Target, the rhodanese domain of mouse thiosulfate sulfurtransferase: LGPSLRVLDASWYSPGTRQARKEYQERHVPGASFFDIEECRDTTSPYEMMLPSEAHFGDYVGNLGISNDTHVVVYDGDDLGSFYAPRVWWMFRVFGHRTVSVLNGGFRNWLKEGHPVTS

Starting binder, a nanobody (VHH): QVQLVESGGGLVQAGGSLRLSCAASGFTLDELYTGWYRQAPGKQRELVAAIAIFGGTKYADFVEGRFTISRGNAKNTVYLQMNSLSVEDTAVYYCATGLDPSPLSPDWYWGQGTQVTVSS

Co-folded model of the target and the binder:
Amino acid sequence: LGPSLRVLDASWYSPGTRQARKEYQERHVPGASFFDIEECRDTTSPYEMMLPSEAHFGDYVGNLGISNDTHVVVYDGDDLGSFYAPRVWWMFRVFGHRTVSVLNGGFRNWLKEGHPVTS
Amino acid sequence: QVQLVESGGGLVQAGGSLRLSCAASGFTLDELYTGWYRQAPGKQRELVAAIAIFGGTKYADFVEGRFTISRGNAKNTVYLQMNSLSVEDTAVYYCATGLDPSPLSPDWYWGQGTQVTVSS
């Protein structure tokens, strides 16, 4: 079903460990966009994960094809369950977008169940 | 009225186990990140383990599989099961909770700490 669904890879890893954007580029859930938590933040702050303004958030997710009627599913590639995807889920809720959920078991479970991936 | 209270600390011999509890009053922890941090004398406070809103976990490298963070059946409790304790684990252990998974975020709310002392 059409444009009412968007899937986001919201992976984030400590510097020097894993490279989330590169891993997304190599494989991700078909149709998923990468949600860069470091880009979608208050870029004037020295703190990594400060929330962006409502306007900045709206522009960012709008460029990912997300509108008021879009159901959003967020996942990440963390080894021990979704760790950063829940923060992104919460961001959507804070900014008034309540049709958002976290993929059960994250990307690890998606791969374990043998579901398709793309690059 | 909002409080985080750690308990379960104490004196234990090396190789032993302790279970720390973090109990919230006036709110629930199941929709918050909750972390255990520790601080030994003269050292910086460091993450031990954290549990995310939907149950994903993270552990510091020094944990080496010895500790487990979990949520209790009551939505207001988080535990840290500590096994195979060594003298190097001696510290004050703090429970903290918030919506930002970044360590030491200004949005996190902290408990008062519970002392863990491991003797050889």

The site centres on a helical stretch of the target bearing Tyr84, Pro86, Arg87, Trp89 and Trp90. Around it lie the loop carrying Leu80 and Phe83, another loop carrying Met49, and the strand residue Val102. All three of the binder's CDR loops make contact. Numbering is sequential along each chain and follows no antibody scheme. Structures and effects on binding are computational predictions, not measurements. Each candidate is built on and compared with the baseline, the best design so far.

The first candidate has valine in place of Tyr33 in CDR1. The tyrosine lies against target Phe83 and Arg87 and hydrogen bonds to their backbone. Computed binding goes down, and the binder can no longer be placed reliably. Valine is probably too short to fill the space, and its side chain cannot hydrogen bond.

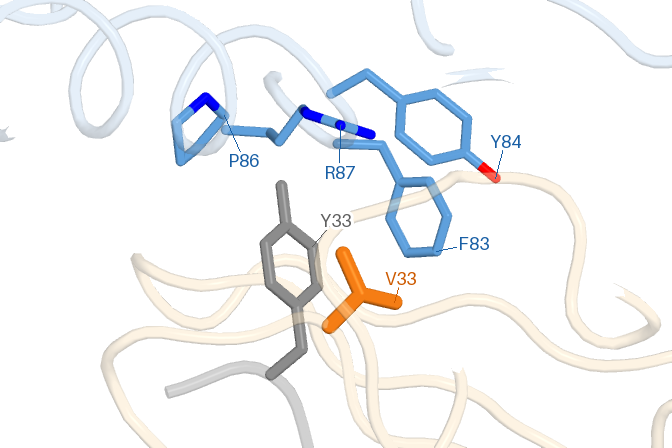
Valine in place of Tyr33, with the old side chain gray, the new one orange, and target Phe83, Tyr84, Pro86 and Arg87 blue. Throughout, dashed lines are the polar contacts of just the one model drawn; the text goes by what most predictions agree on, which may be fewer bonds.

Two CDR2 changes come together: isoleucine in place of Phe54 and leucine in place of Gly56. The phenylalanine rests on target Pro86, Trp89 and Val102, while the glycine only grazes the loop from Leu80 to Phe83. The result is a predicted loss, with no dependable model of the complex. Losing the ring or crowding the glycine's position could each be responsible.

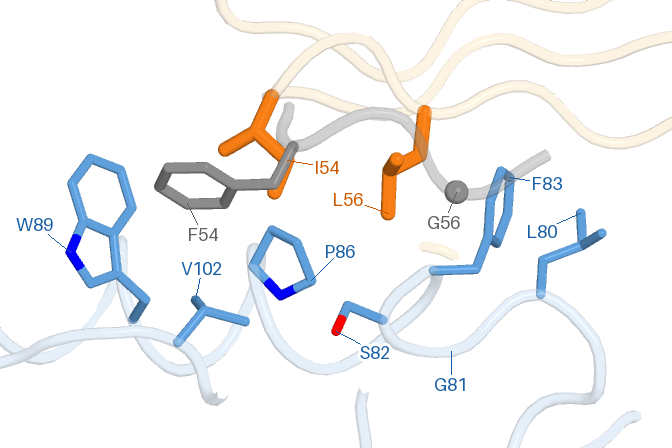
Isoleucine in place of Phe54 and leucine in place of Gly56, near target Leu80, Phe83, Pro86, Trp89 and Val102.

Phenylalanine in place of Tyr33 removes just the hydroxyl from the residue that meets target Phe83 and Arg87. This candidate underperforms in silico, and its placement is uncertain. Since the ring remains, the hydroxyl's hydrogen bonding to the target backbone is probably what is missed.

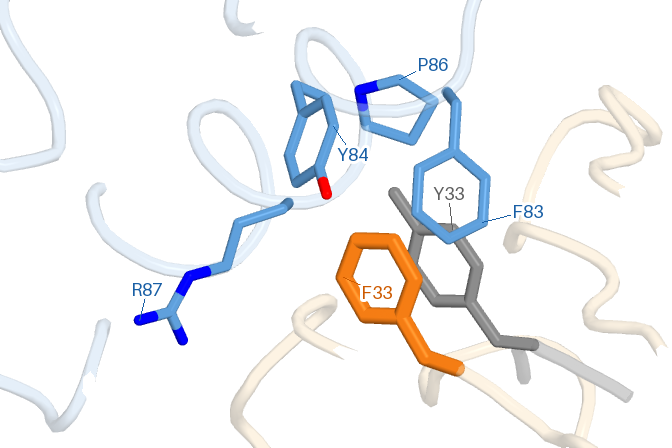
Phenylalanine in place of Tyr33, beside target Phe83, Tyr84, Pro86 and Arg87.

In CDR3, a candidate has histidine in place of Leu99 and aspartate in place of Pro101. The leucine touches target Trp90, and the proline sits among Met49, Phe83, Tyr84 and Arg87. The pair is expected to make a weaker binder. No trustworthy pose emerges. Both changes bring polar groups to nonpolar contacts, a plausible cost that cannot be assigned to either alone.

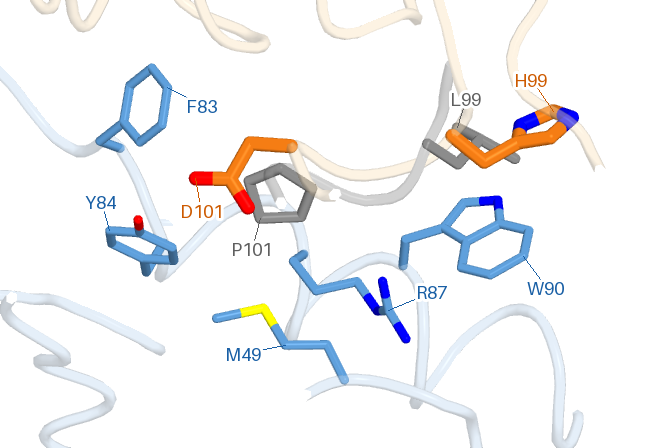
Histidine in place of Leu99 and aspartate in place of Pro101, laid onto the baseline pose with target Met49, Phe83, Tyr84, Arg87 and Trp90.

Next come phenylalanine in place of Ile53 and histidine in place of Gly56. The isoleucine contacts target Pro86 and Trp89, and the glycine skims the Leu80 loop. Computed binding falls. The arrangement is too uncertain to show new contacts, though either ring may be more than this part of CDR2 can accommodate.

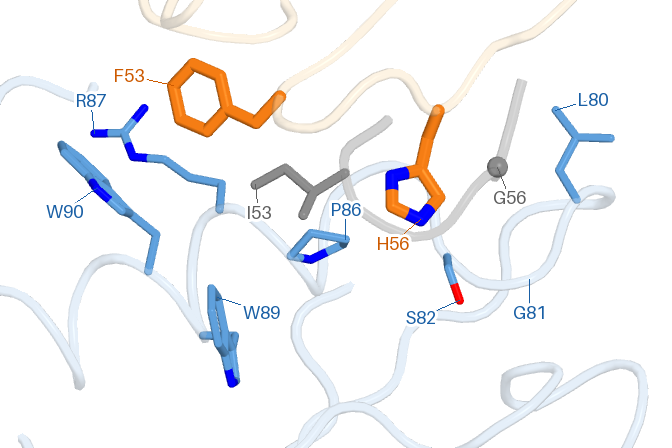
Phenylalanine in place of Ile53 and histidine in place of Gly56, near target Leu80, Pro86, Trp89 and Trp90.

Phenylalanine in place of Ala50 enlarges a CDR2 residue whose methyl group touches target Phe83. This brings a predicted loss and leaves the binding geometry unresolved. The target's ring probably already occupies the space that the larger side chain would need.

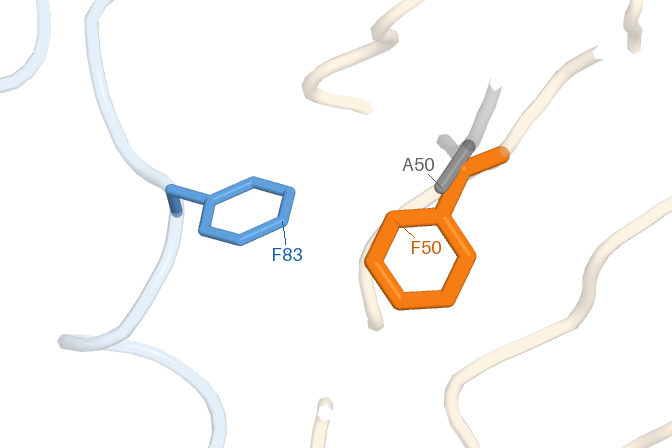
Phenylalanine in place of Ala50, next to target Phe83.

Isoleucine in place of Thr57 alters a CDR2 residue whose backbone hydrogen bonds to the backbone of target Leu80. Computed binding goes up, and the change enters the baseline. The hydrogen bond persists, and the side chain now also rests against Leu80. Isoleucine keeps threonine's branched shape while offering a larger, nonpolar surface, which likely suits the neighbouring leucine.

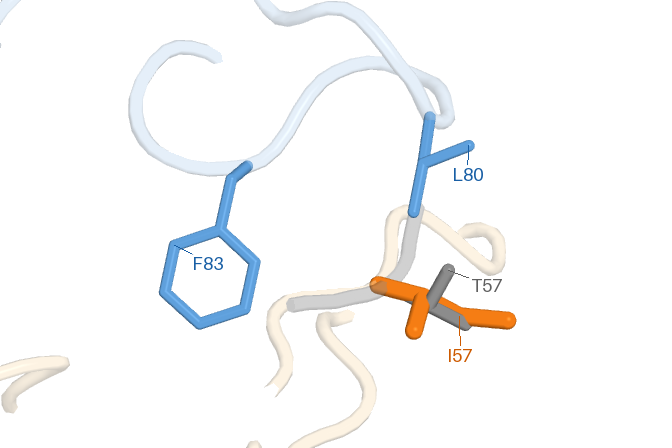
Isoleucine in place of Thr57, with target Leu80 and Phe83.

Asparagine in place of Asp100 removes a charge from CDR3. In this baseline the aspartate touches target Met49; in the starting design it also forms a salt bridge with Arg87. The predicted gain is large, and this candidate becomes the baseline. Asparagine keeps the Met49 contact and hydrogen bonds to the backbone of target Glu48 and Met49, while binder Ser102 gains a hydrogen bond to Glu48. An amide can donate hydrogen bonds where a carboxylate only accepts them, and shedding the negative charge may also ease the approach to Glu48.

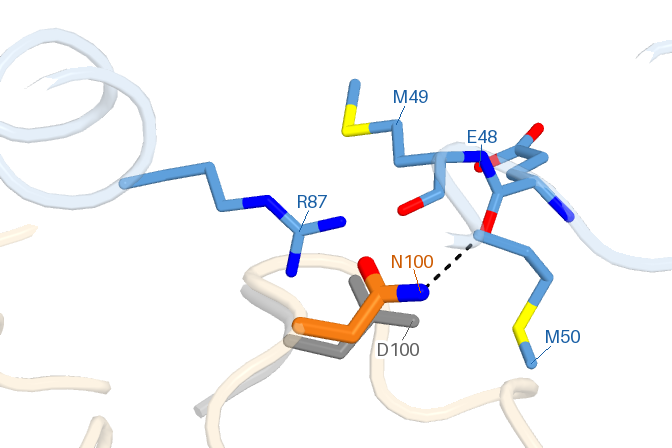
Asparagine in place of Asp100, with target Glu48, Met49, Met50 and Arg87.

Another candidate combines leucine in place of Ala52 with proline in place of Asn100. The alanine, in CDR2, touches target Phe83, and the asparagine bonds to the backbone of Glu48 and Met49. Computed binding drops sharply, with no reliable pose. Proline cannot donate the asparagine's hydrogen bonds and leucine may crowd Phe83, but their effects are not separated.

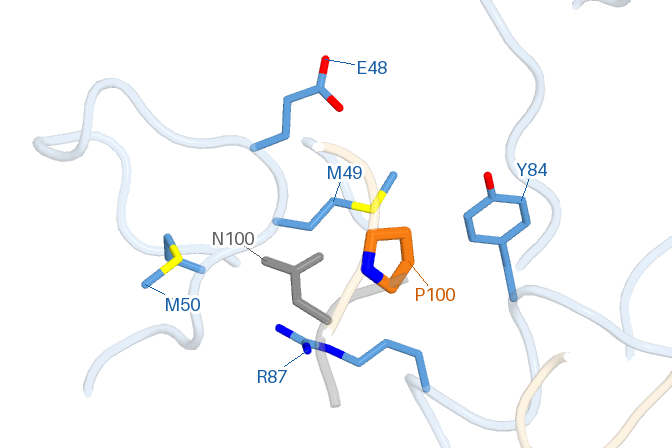
Proline in place of Asn100, laid onto the baseline pose with target Glu48, Met49, Met50, Tyr84 and Arg87.

Lysine in place of Phe54 is paired with tyrosine in place of Asp107. The phenylalanine covers target Pro86, Trp89 and Val102, whereas the CDR3 aspartate has no lasting contact. This is expected to be a much weaker binder. Lysine reaches the same residues, tyrosine meets target Met50, and binder Ser102 leans on Glu48, but binder Leu99 loses a backbone hydrogen bond to target Arg87. A charge on the nonpolar patch is a likely cost, although the tyrosine may share the blame.

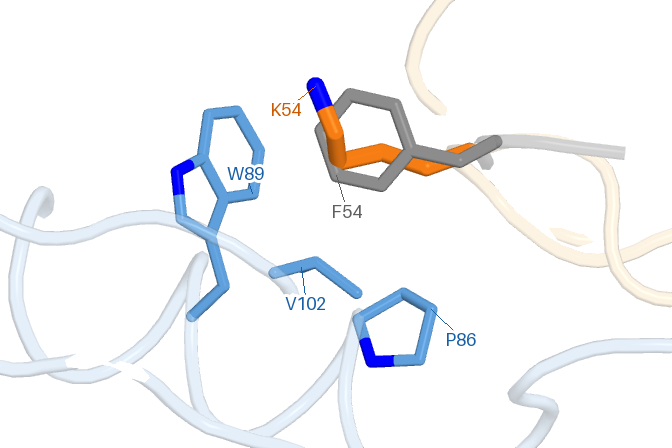
Lysine in place of Phe54, against target Pro86, Trp89 and Val102.

Asparagine in place of Tyr33 puts a small polar group where the tyrosine contacts and hydrogen bonds to target Phe83 and Arg87. A large predicted loss follows, and the complex is poorly defined. Taken with the valine and phenylalanine candidates, this suggests that the position needs both the ring and a hydrogen-bonding group at its far end.

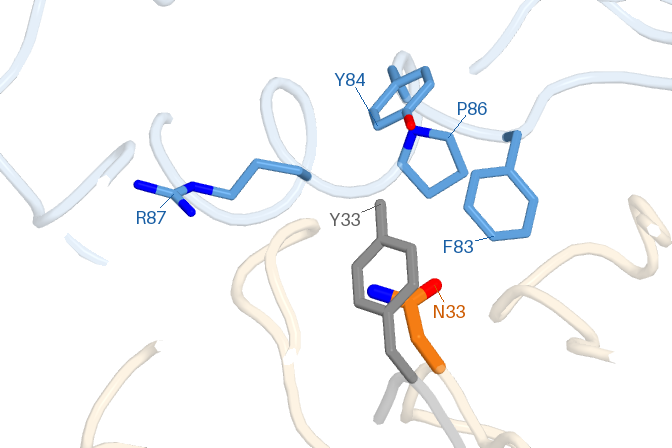
Asparagine in place of Tyr33, beside target Phe83, Tyr84, Pro86 and Arg87.

Methionine in place of Asp107 changes a residue with no consistent partner on the target. The candidate underperforms in silico. Methionine finds no partner either, and the binder's adjacent Pro106 loses its contact with target Met50. The effect may be indirect, through the shape of CDR3.

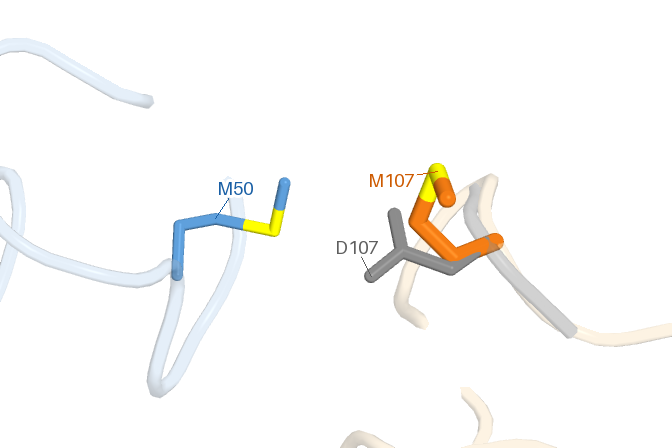
Methionine in place of Asp107, with target Met50.

Isoleucine in place of Phe54 now appears alone, replacing the ring that lies on target Pro86, Trp89 and Val102. Computed binding goes far down. Isoleucine touches the same patch, and binder Ala52 and Ile53 pick up target Pro86 and Trp90, respectively. However, binder Ile57 loses its packing against Leu80, and Asn100 its hydrogen bond to Met49. The smaller side chain seems to shift how the whole binder sits.

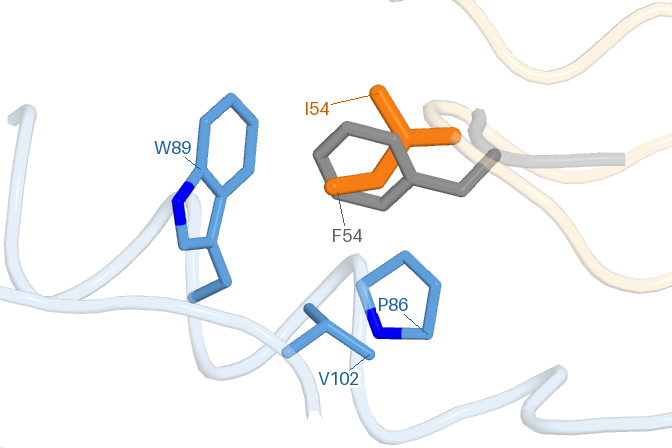
Isoleucine in place of Phe54, against target Pro86, Trp89 and Val102.

Asparagine in place of Ala52 sets an amide where a methyl group meets target Phe83. The candidate underperforms badly in silico and has no well-defined position on the target. A polar group in this snug, nonpolar spot would probably give up water without finding a new hydrogen bond partner.

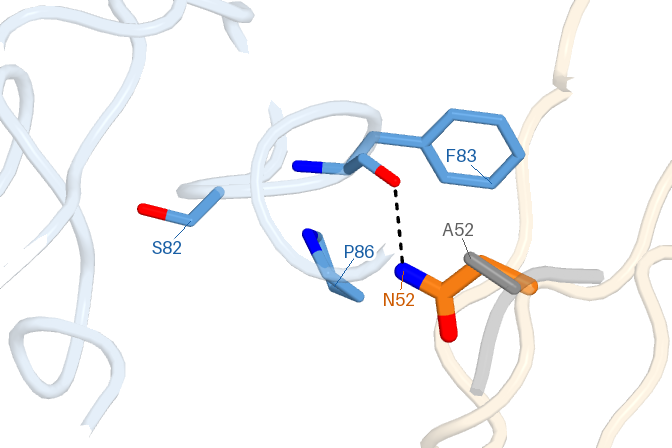
Asparagine in place of Ala52, near target Ser82, Phe83 and Pro86.

Leucine in place of Phe54 offers another aliphatic shape to the ring's partners, target Pro86, Trp89 and Val102. The predicted loss is large. Those contacts survive and binder Ile53 gains target Trp90, but binder Ile57 and Tyr59 let go of Leu80, backbone hydrogen bond included. As with isoleucine, hydrophobicity alone appears insufficient; the broad ring may hold CDR2 where its other contacts can form.

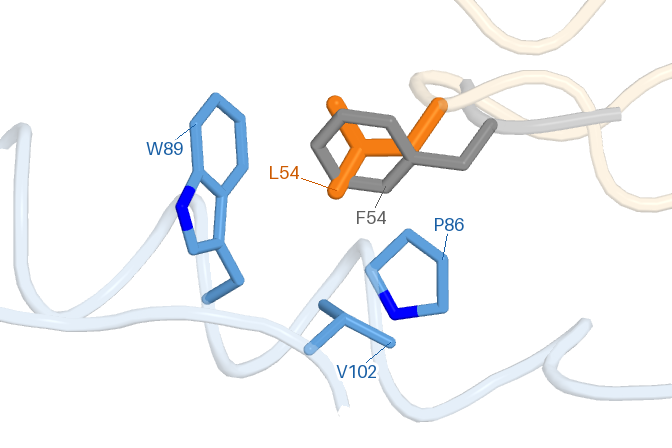
Leucine in place of Phe54, against target Pro86, Trp89 and Val102.

Phenylalanine in place of Tyr33 returns alongside tryptophan in place of Ile53. The tyrosine engages target Phe83 and Arg87, and the isoleucine touches Pro86. Computed binding falls steeply, leaving no credible pose to inspect. Removing the hydroxyl is already unfavourable alone in the starting design, and the bulky tryptophan may add to that.

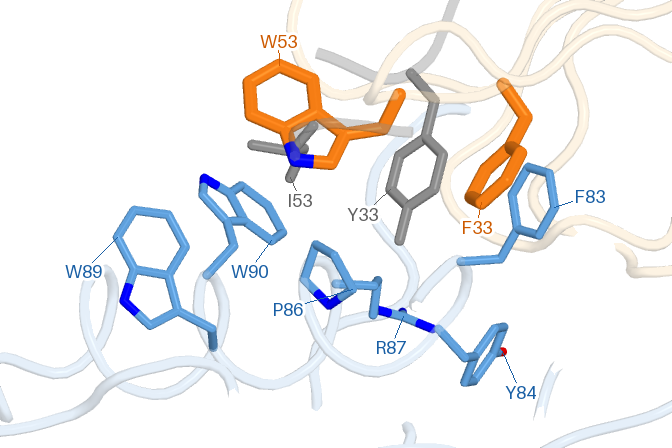
Phenylalanine in place of Tyr33 and tryptophan in place of Ile53, with target Phe83, Pro86, Arg87, Trp89 and Trp90.

Valine in place of Ala52 comes with threonine in place of Ser105. The alanine contacts target Phe83, and the CDR3 serine just brushes Tyr47 and Met50. Computed binding is essentially unchanged, so the baseline stays. Valine touches Phe83 and Pro86, threonine rests on Met50, and binder Leu32 reaches target Trp89 and Trp90, while binder Ile53 loses Pro86. A modest nonpolar enlargement at position 52 seems tolerated, but the extra contacts bring no net benefit.

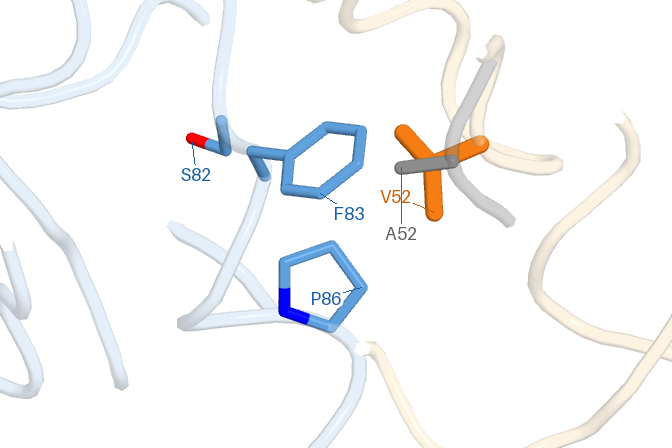
Valine in place of Ala52, near target Ser82, Phe83 and Pro86.

The next candidate has isoleucine in place of Leu32 and proline in place of Leu99. Leu32, in CDR1, makes no stable contact; Leu99 lies on target Trp90 and hydrogen bonds through its backbone to Arg87. The pair outperforms the baseline in silico, and both changes are kept. Isoleucine meets target Pro86 and Trp90, and proline preserves the interactions of Leu99. Binder Asp30 gains a hydrogen bond to Trp90 and Pro101 regains Phe83, though Ile53 comes away from Pro86. Fuller coverage of Trp90 or a stiffer CDR3 may explain the result, with neither change isolated.

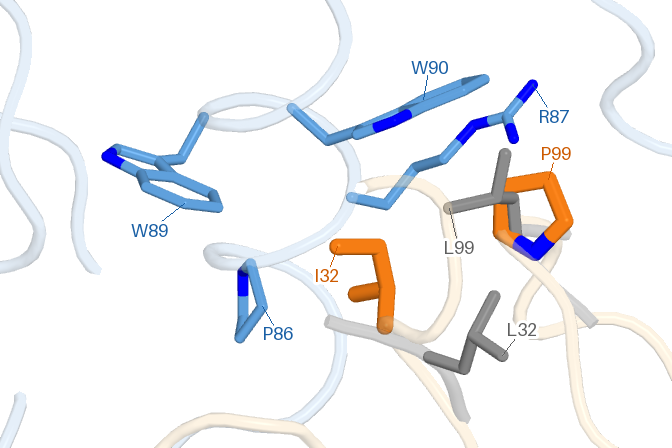
Isoleucine in place of Leu32 and proline in place of Leu99, with target Pro86, Arg87, Trp89 and Trp90.

In CDR2, leucine in place of Ile53 is combined with tyrosine in place of Lys58. The isoleucine now only grazes target Pro86 and Trp89, and the lysine lies along Phe83. This candidate is expected to be a far weaker binder. Tyrosine keeps the Phe83 contact, and both the leucine and binder Ile32 reach target Trp89. However, the hydrogen bonds from binder Asp30 to Trp90 and from the Pro99 backbone to Arg87 disappear. The added packing apparently fails to make up for them, and either change could be the cause.

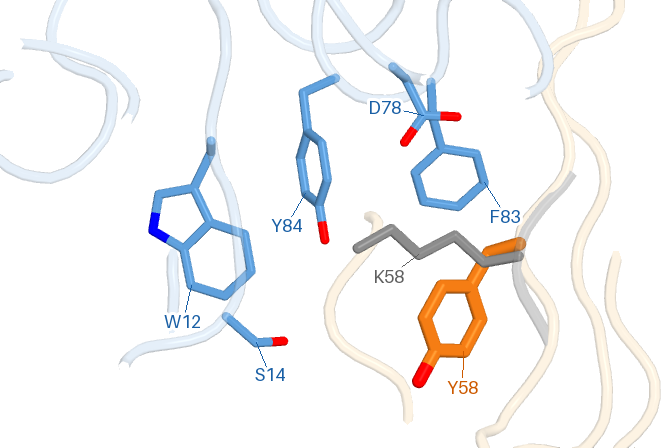
Tyrosine in place of Lys58, with target Trp12, Ser14, Asp78, Phe83 and Tyr84.

The best design overall carries isoleucine in place of Leu32, isoleucine in place of Thr57, proline in place of Leu99 and asparagine in place of Asp100. It shows a large predicted gain over the start, and its interface is modelled with confidence.

Final sequence: QVQLVESGGGLVQAGGSLRLSCAASGFTLDEIYTGWYRQAPGKQRELVAAIAIFGGIKYADFVEGRFTISRGNAKNTVYLQMNSLSVEDTAVYYCATGPNPSPLSPDWYWGQGTQVTVSS

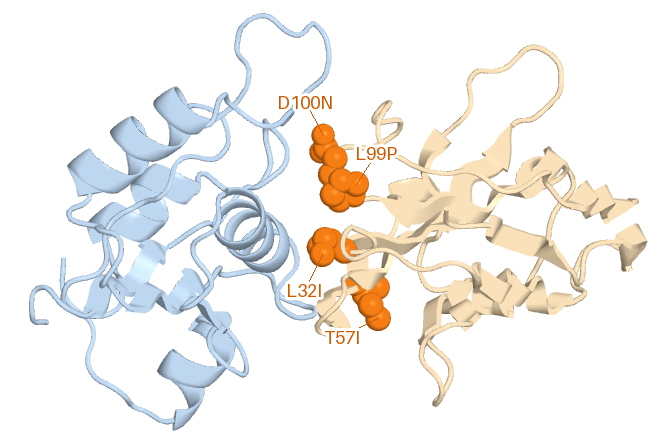
The final complex, with the target pale blue, the binder pale orange and the side chains that differ from the start as orange spheres.

Against this target, the predictions favor a binder built around two aromatic residues. Tyr33 supplies a ring and a hydroxyl for target Phe83 and Arg87, and Phe54 covers the nonpolar patch of Pro86, Trp89 and Val102. Every candidate that replaces either one loses computed binding. Next to target Phe83, small nonpolar side chains are preferred: alanine at binder position 50, and alanine or possibly valine at 52. Isoleucine suits position 57, whose backbone pairs with target Leu80, while binder Lys58 and Tyr59 rest on the same target loop.

In CDR3, the predictions favor a neutral hydrogen bond donor, asparagine, at position 100 for the backbone of target Glu48 and Met49. Binder Pro101, Ser102 and Pro106 add further contacts along that loop. Binder Ile32 and Pro99, supported only as a pair, surround target Trp90 together with a hydrogen bond from Asp30.

The changes to avoid are bulk at position 50, a polar side chain at 52, and any that remove the hydroxyl at 33 or the ring at 54. Larger residues at 53 and 56 look risky, though they appear only in combined changes, and Asp107 is best left alone despite having no regular partner. Added nonpolar contact is a poor trade in these predictions when it costs the hydrogen bonds to the target.